# Changing an antibody Fv against a Salmonella autotransporter repeat protein

The target is the autotransporter-associated beta strand repeat-containing protein of Salmonella enterica.

Target sequence: STLELNTGGDFDNAISGSGQVVKSGDKTLTLSGSNTYTGGTTISGGTLVASNVEALGTGDVTDDAVLELNTGG

Starting Fv, numbered sequentially along each chain: VH: EVQLLESGGGLVQPGGSLRLSCAASGFTFSDDAMNWVRQAPGKGLEWVSSIYTYRDSTYYADSLKGRFTISRDNSKNTLYLQMNSLRAEDTAVYYCARLLSPTRLIWGQGTLVTVSS VL: QSVLTQPPSASGTPGQRVTISCTGTSSDIDLRLGVSWYQQLPGTAPKLLIYGNNKRPSGVPNRFSGSKSGTSASLAISGLRSEDFADYYCGTLGLYSSAIVFGGGTRLEIK

All structures and outcomes here are computed rather than measured, and real binding may differ.

## Step 1: heavy Y59->H

After heavy Y59->H, the antibody is predicted to hold the target more loosely than the starting design does. The tyrosine, in CDR-H2, hydrogen-bonds to target E68 and lies along E68, L69 and N70. Histidine may be too short to do the same, but the variant has no reliable structure to show this. Tyrosine stays.

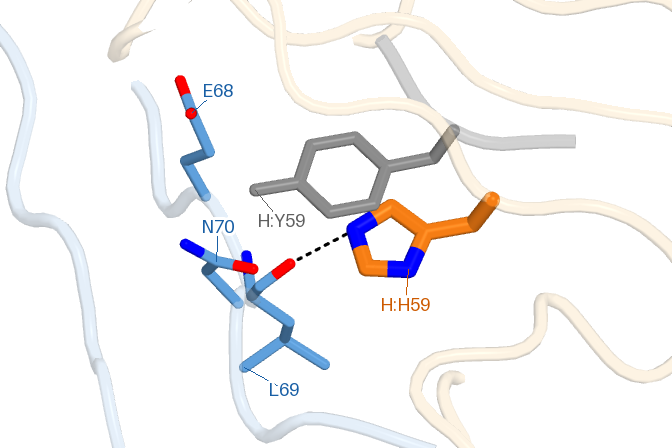
Heavy Y59->H beside target E68, L69 and N70, with the old side chain gray, the new one orange and target residues blue. In every panel, a dashed line is a polar contact in that particular model; a bond that most other predictions lack is treated as absent in the text.

## Step 2: heavy Y54->L and light S98->T

Once these changes are made, the modelled interaction is about as strong as before. Leucine only grazes target T28, where heavy Y54 rested. Light T98 still meets target L69 but lacks the serine's hydrogen bonds to L69 and T71. Those contacts appear dispensable here, but neither change is kept.

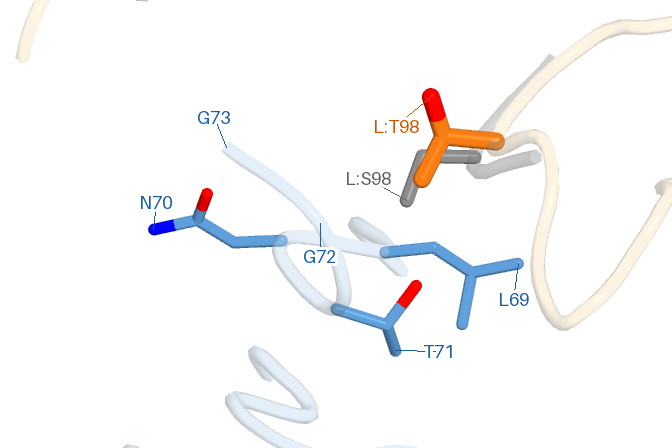
Light S98->T beside target residues L69 to G73.

## Step 3: light L93->M and S98->F

Predicted binding under this pair is severely impaired. Light L93 lies against target L67 and L69, while light S98 hydrogen-bonds to L69 and T71. The variant cannot be placed with confidence. Phenylalanine may crowd a site that accepts serine or threonine, although methionine could share the blame. Both are discarded.

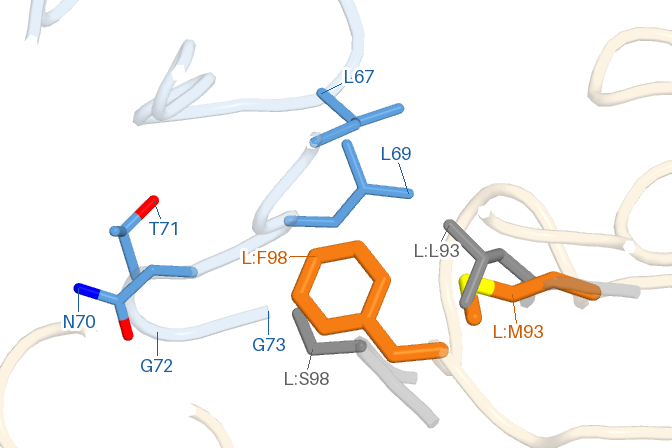
Light S98->F and L93->M with target L67 and L69 to G73.

## Step 4: heavy Y52->W and R55->D

With these changes, the computed complex seems more tightly bound, and this becomes the best design so far. The larger ring at heavy 52 covers target E68 and L69 instead of V66 and E68. Heavy R55 had no lasting contact, whereas aspartate hydrogen-bonds to target N70, whose amide suits a carboxylate partner.

The bonding around them changes too: target E68 lets go of heavy Y59 and bonds to heavy T53 and the backbone of heavy Y54. This step cannot divide the credit between the two changes.

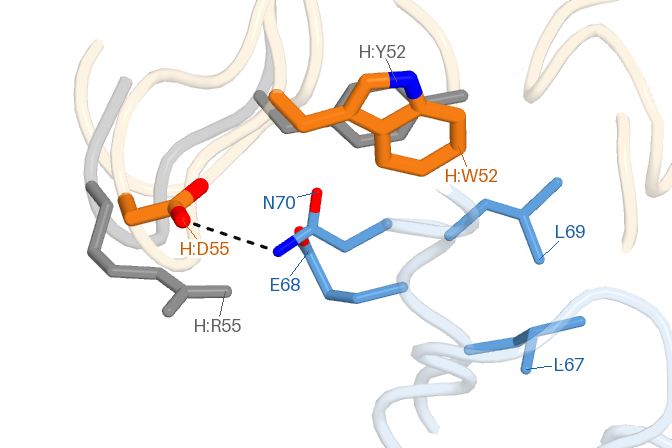
Heavy Y52->W and R55->D near target L67 to N70, with the old antibody laid onto the new pose.

## Step 5: light S98->E

After light S98->E, the antibody is expected to grip far more loosely than the best design so far. The small serine sits against target L69 and hydrogen-bonds to T71. Glutamate yields no trustworthy arrangement, but its length and charge plausibly fit poorly so near the target backbone. Serine stays.

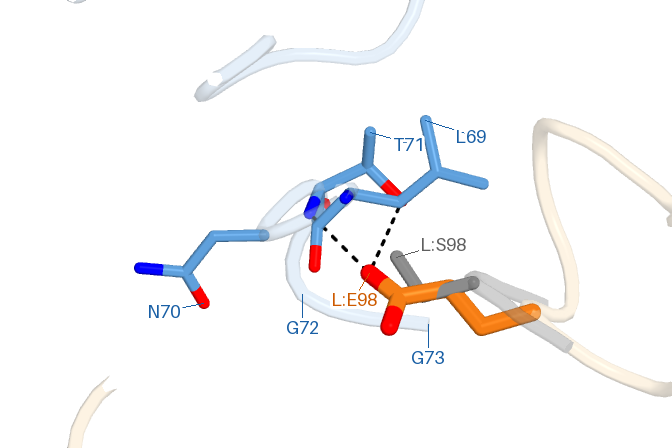
Light S98->E beside target L69 to G73.

## Step 6: heavy W52->Y

Once heavy W52 reverts to tyrosine, the predicted interaction is badly undermined. Tryptophan spans target E68 and L69, while the tyrosine's placement is uncertain. This single change shows that tryptophan matters to the prediction when heavy D55 is present, perhaps through its broader surface. It is retained.

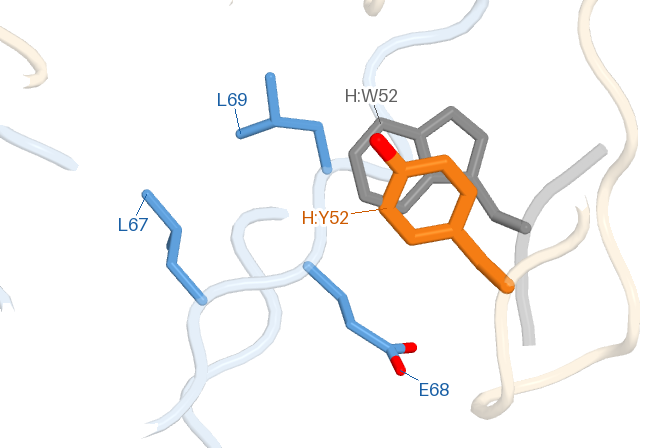
Heavy W52->Y with target L67, E68 and L69.

## Step 7: heavy W52->Y and D55->G

Modelled binding under this pair is impaired. Tyrosine reaches target E68 but not L69, and glycine gives up the bond to N70. Heavy Y59 also loses its hydrogen bonds to target N70, T71 and G72. Gains elsewhere, including a salt bridge from light K55 to target D64, apparently fall short, and the pair is dropped.

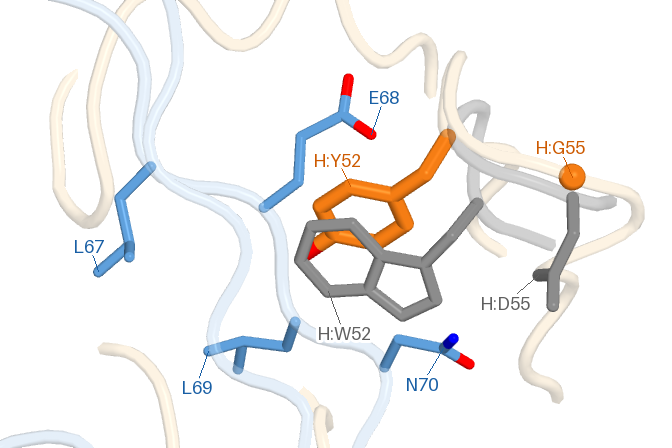
Heavy W52->Y and D55->G with target L67 to N70.

## Step 8: heavy S101->D

With heavy S101->D, the predicted complex seems far more loosely bound. The serine, in CDR-H3, hydrogen-bonds to target D63 and the L67 backbone. No dependable structure emerges for aspartate, though repulsion from target D63 and D64 is a reasonable guess. The change is rejected.

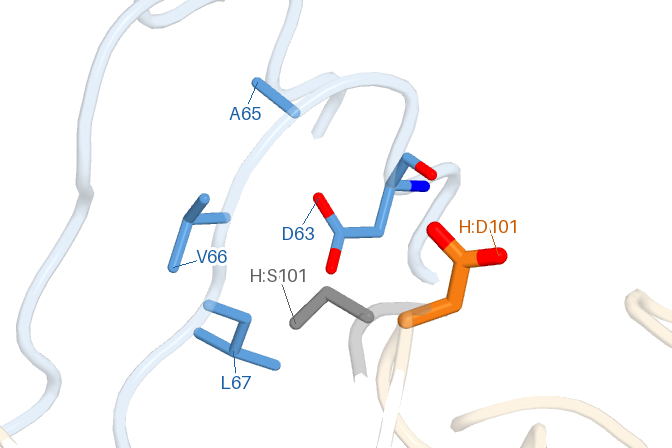
Heavy S101->D with target D63, A65, V66 and L67.

## Step 9: heavy Y59->N

After heavy Y59->N, the antibody's computed hold on the target is looser. The tyrosine now lies over target N70, G72 and G73 and hydrogen-bonds along that loop. Asparagine, probably too short, makes no persistent contact, and heavy D55 and S57 also lose their bonds to target N70. Tyrosine is kept.

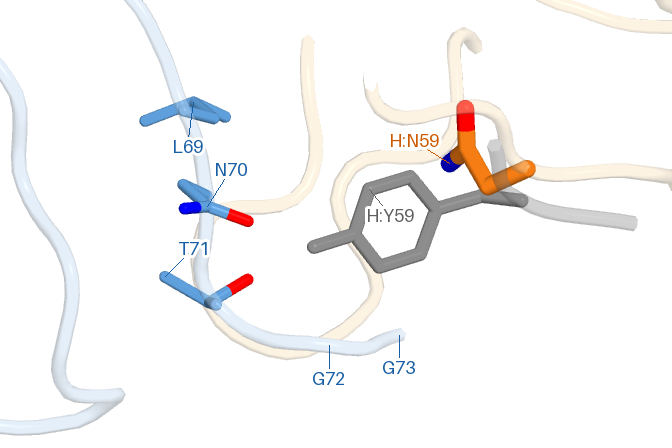
Heavy Y59->N with target L69 to G73.

## Step 10: heavy D31->E and light L95->N

Once both changes are made, the expected interaction is greatly weakened. Heavy D31 has no regular partner, and light L95 bonds to target T71 through its backbone, which asparagine could also do. The variant's geometry is uncertain, and the contacts do not explain the loss. Neither change is kept.

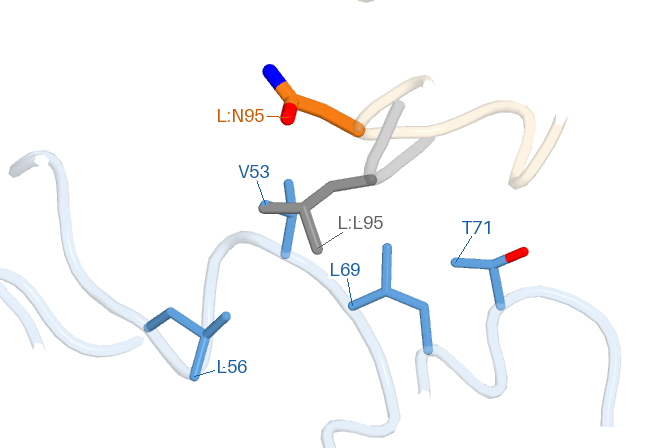
Light L95->N with target V53, L56, L69 and T71.

## Step 11: heavy D31->G and S101->R, light R32->Q and L33->I

Predicted binding under these changes is severely impaired, and all are discarded. Light R32 hydrogen-bonds to the target backbone at L56, G57 and G59, light L33 touches target V61, and heavy S101 bonds to target D63. Glutamine is unlikely to reproduce the arginine's network, but without a reliable structure or separate tests the cause remains open.

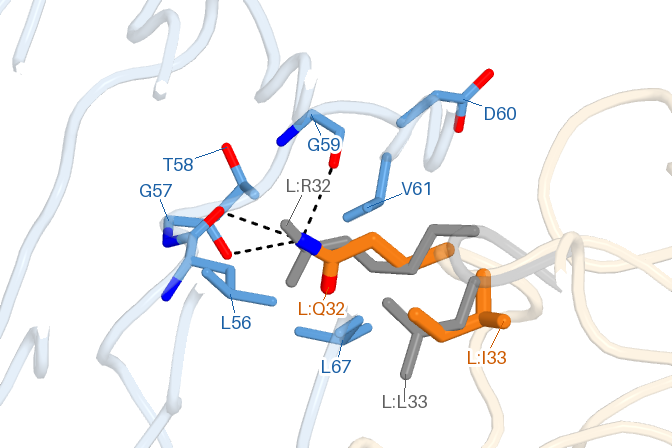
Light R32->Q and L33->I with target L56 to V61 and L67.

## Step 12: heavy P102->K

With heavy P102->K, the modelled complex seems more tightly bound, and the change is carried forward. Proline only skims target D63, whereas lysine hydrogen-bonds to its backbone and forms a salt bridge with target D64. A positive charge probably suits this acidic turn. Meanwhile heavy S101 loses its hydrogen bonds, and light L33 gains contact with target L67 and L69.

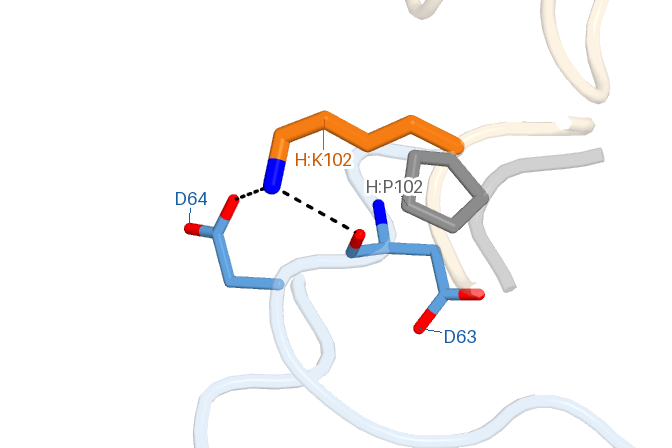
Heavy P102->K with target D63 and D64.

## Step 13: heavy Y54->E

After heavy Y54->E, the antibody is predicted to hold on far more loosely. Glutamate keeps the contact with target V49 and the backbone bond to E68, but leaves T28. Leucine nearly lost T28 in step 2 without evident cost, so the likelier problem is a negative charge near the target's nonpolar V49 and acidic E68. Tyrosine stays.

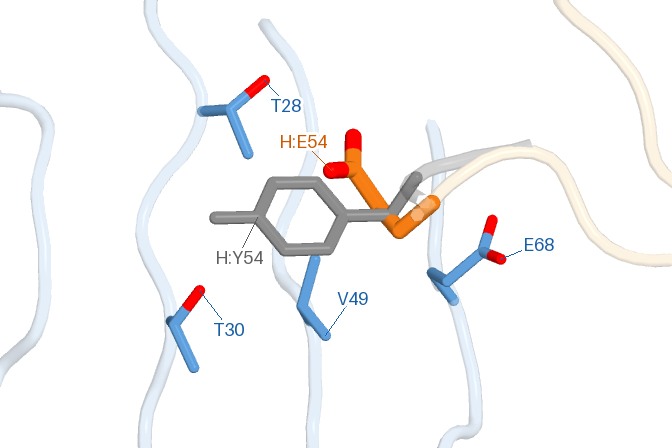
Heavy Y54->E with target T28, T30, V49 and E68.

## Step 14: heavy Y54->T and S101->K

Once this pair is introduced, the computed interaction is badly undermined. Threonine loses the ring's contacts with target T28 and V49, while lysine bonds to the target A65 backbone. The antibody shifts, and heavy W52 comes away from target E68 and L69. That disruption may account for the loss, though either change could cause it. Both are dropped.

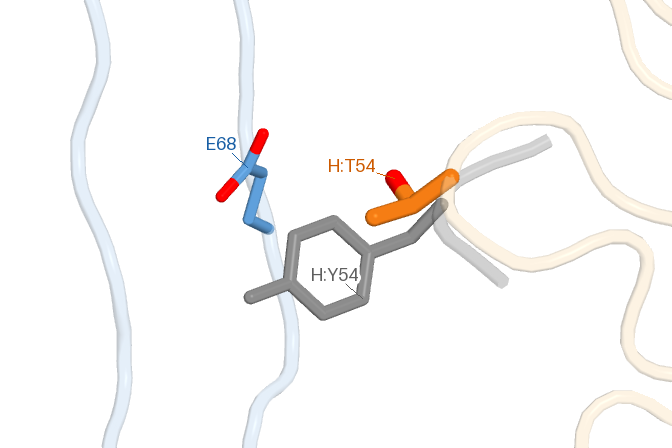
Heavy Y54->T near target E68, with the old antibody laid onto the new pose.

## Step 15: light G94->A

Predicted binding under light G94->A is improved, and alanine joins the best design so far. Both residues merely brush target L69, and some contacts elsewhere disappear, so the contacts do not explain the gain. Replacing a flexible glycine may steady CDR-L3.

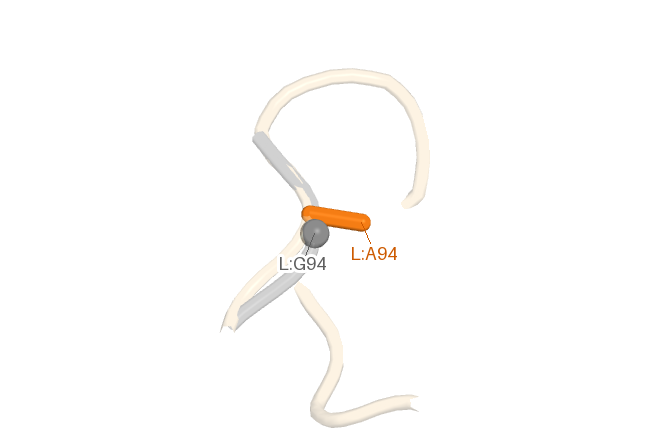
Light G94->A, with no target residue close enough to be drawn.

## Step 16: heavy D55->T and Y59->P, light L95->V and Y96->H

With these changes, the modelled complex seems about as tightly bound. Proline abandons the contacts of heavy Y59, but heavy T55 hydrogen-bonds to target E68, and light H96 meets target V53 and bonds through its backbone to T71 and G73. Light V95 keeps its bond to target T71 but leaves L56. Gains may offset losses, and the set is not adopted.

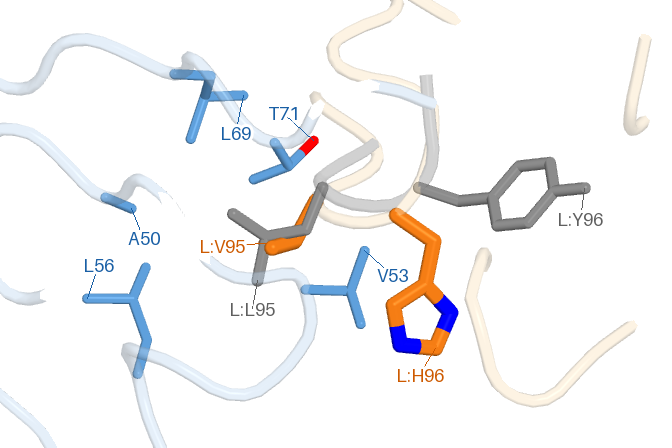
Light L95->V and Y96->H with target A50, V53, L56, L69 and T71.

## Step 17: heavy S101->K and T103->S, light A94->V and Y96->L

After these changes, the antibody is expected to hold the target more tightly, and all are kept. Heavy S103 hydrogen-bonds to target D63, where threonine had no stable contact. Heavy K101 settles against target A65 and V66, and light L96 against target V53, both replacing glancing contacts. Light V94 still only brushes target L69.

No single change can take the credit. Lysine at heavy 101 also appeared in step 14, so its value evidently has to be judged with its neighbours.

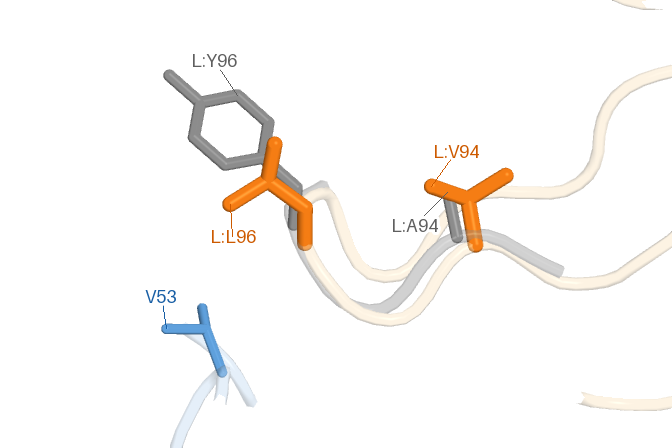
Light Y96->L and A94->V with target V53.

## The resulting design

The design from step 17 is the best overall, with predicted binding far better than at the start. It carries heavy Y52->W, R55->D, S101->K, P102->K and T103->S, with light G94->V and Y96->L.

Final sequence: VH: EVQLLESGGGLVQPGGSLRLSCAASGFTFSDDAMNWVRQAPGKGLEWVSSIWTYDDSTYYADSLKGRFTISRDNSKNTLYLQMNSLRAEDTAVYYCARLLKKSRLIWGQGTLVTVSS VL: QSVLTQPPSASGTPGQRVTISCTGTSSDIDLRLGVSWYQQLPGTAPKLLIYGNNKRPSGVPNRFSGSKSGTSASLAISGLRSEDFADYYCGTLVLLSSAIVFGGGTRLEIK

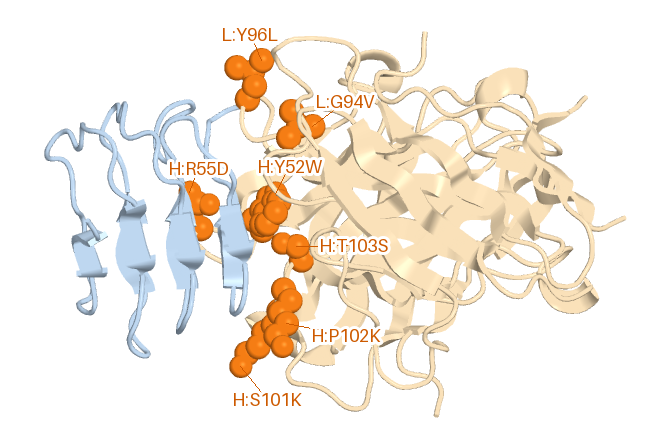
The whole final complex, with the target pale blue, the antibody pale orange and side chains that differ from the start as orange spheres.

## What this target wants from a binder

Along target E68 to G73, the predictions favor aromatic surface backed by hydrogen bonds: tryptophan at heavy 52, a short polar partner for target N70 at heavy 55, and tyrosine at heavy 59, which is replaced without loss only alongside other changes. Heavy 54, near target V49, appears to suit a large uncharged residue.

At the acidic target D63 and D64, they favor lysine at heavy 102, with serine at heavy 103 as part of a successful combination. Light K55 and K68 add salt bridges to target D64 and D60, while light R32 holds the target backbone from L56 to V61, though none of these three is tested alone.

Leucines at light 33, 93, 95 and 96 cover the target's nonpolar V53, L56, V61, L67 and L69. Light 98 suits a small hydroxyl side chain, and light 94 fares better as alanine than glycine, with valine accepted in combination.

The predictions disfavor new acidic side chains at heavy 54, heavy 101 and light 98, a smaller ring at heavy 52, and probably bulk at light 98. Negative charge is not excluded everywhere: heavy D55 is accommodated, with a neutral hydrogen-bond donor on the target as its partner.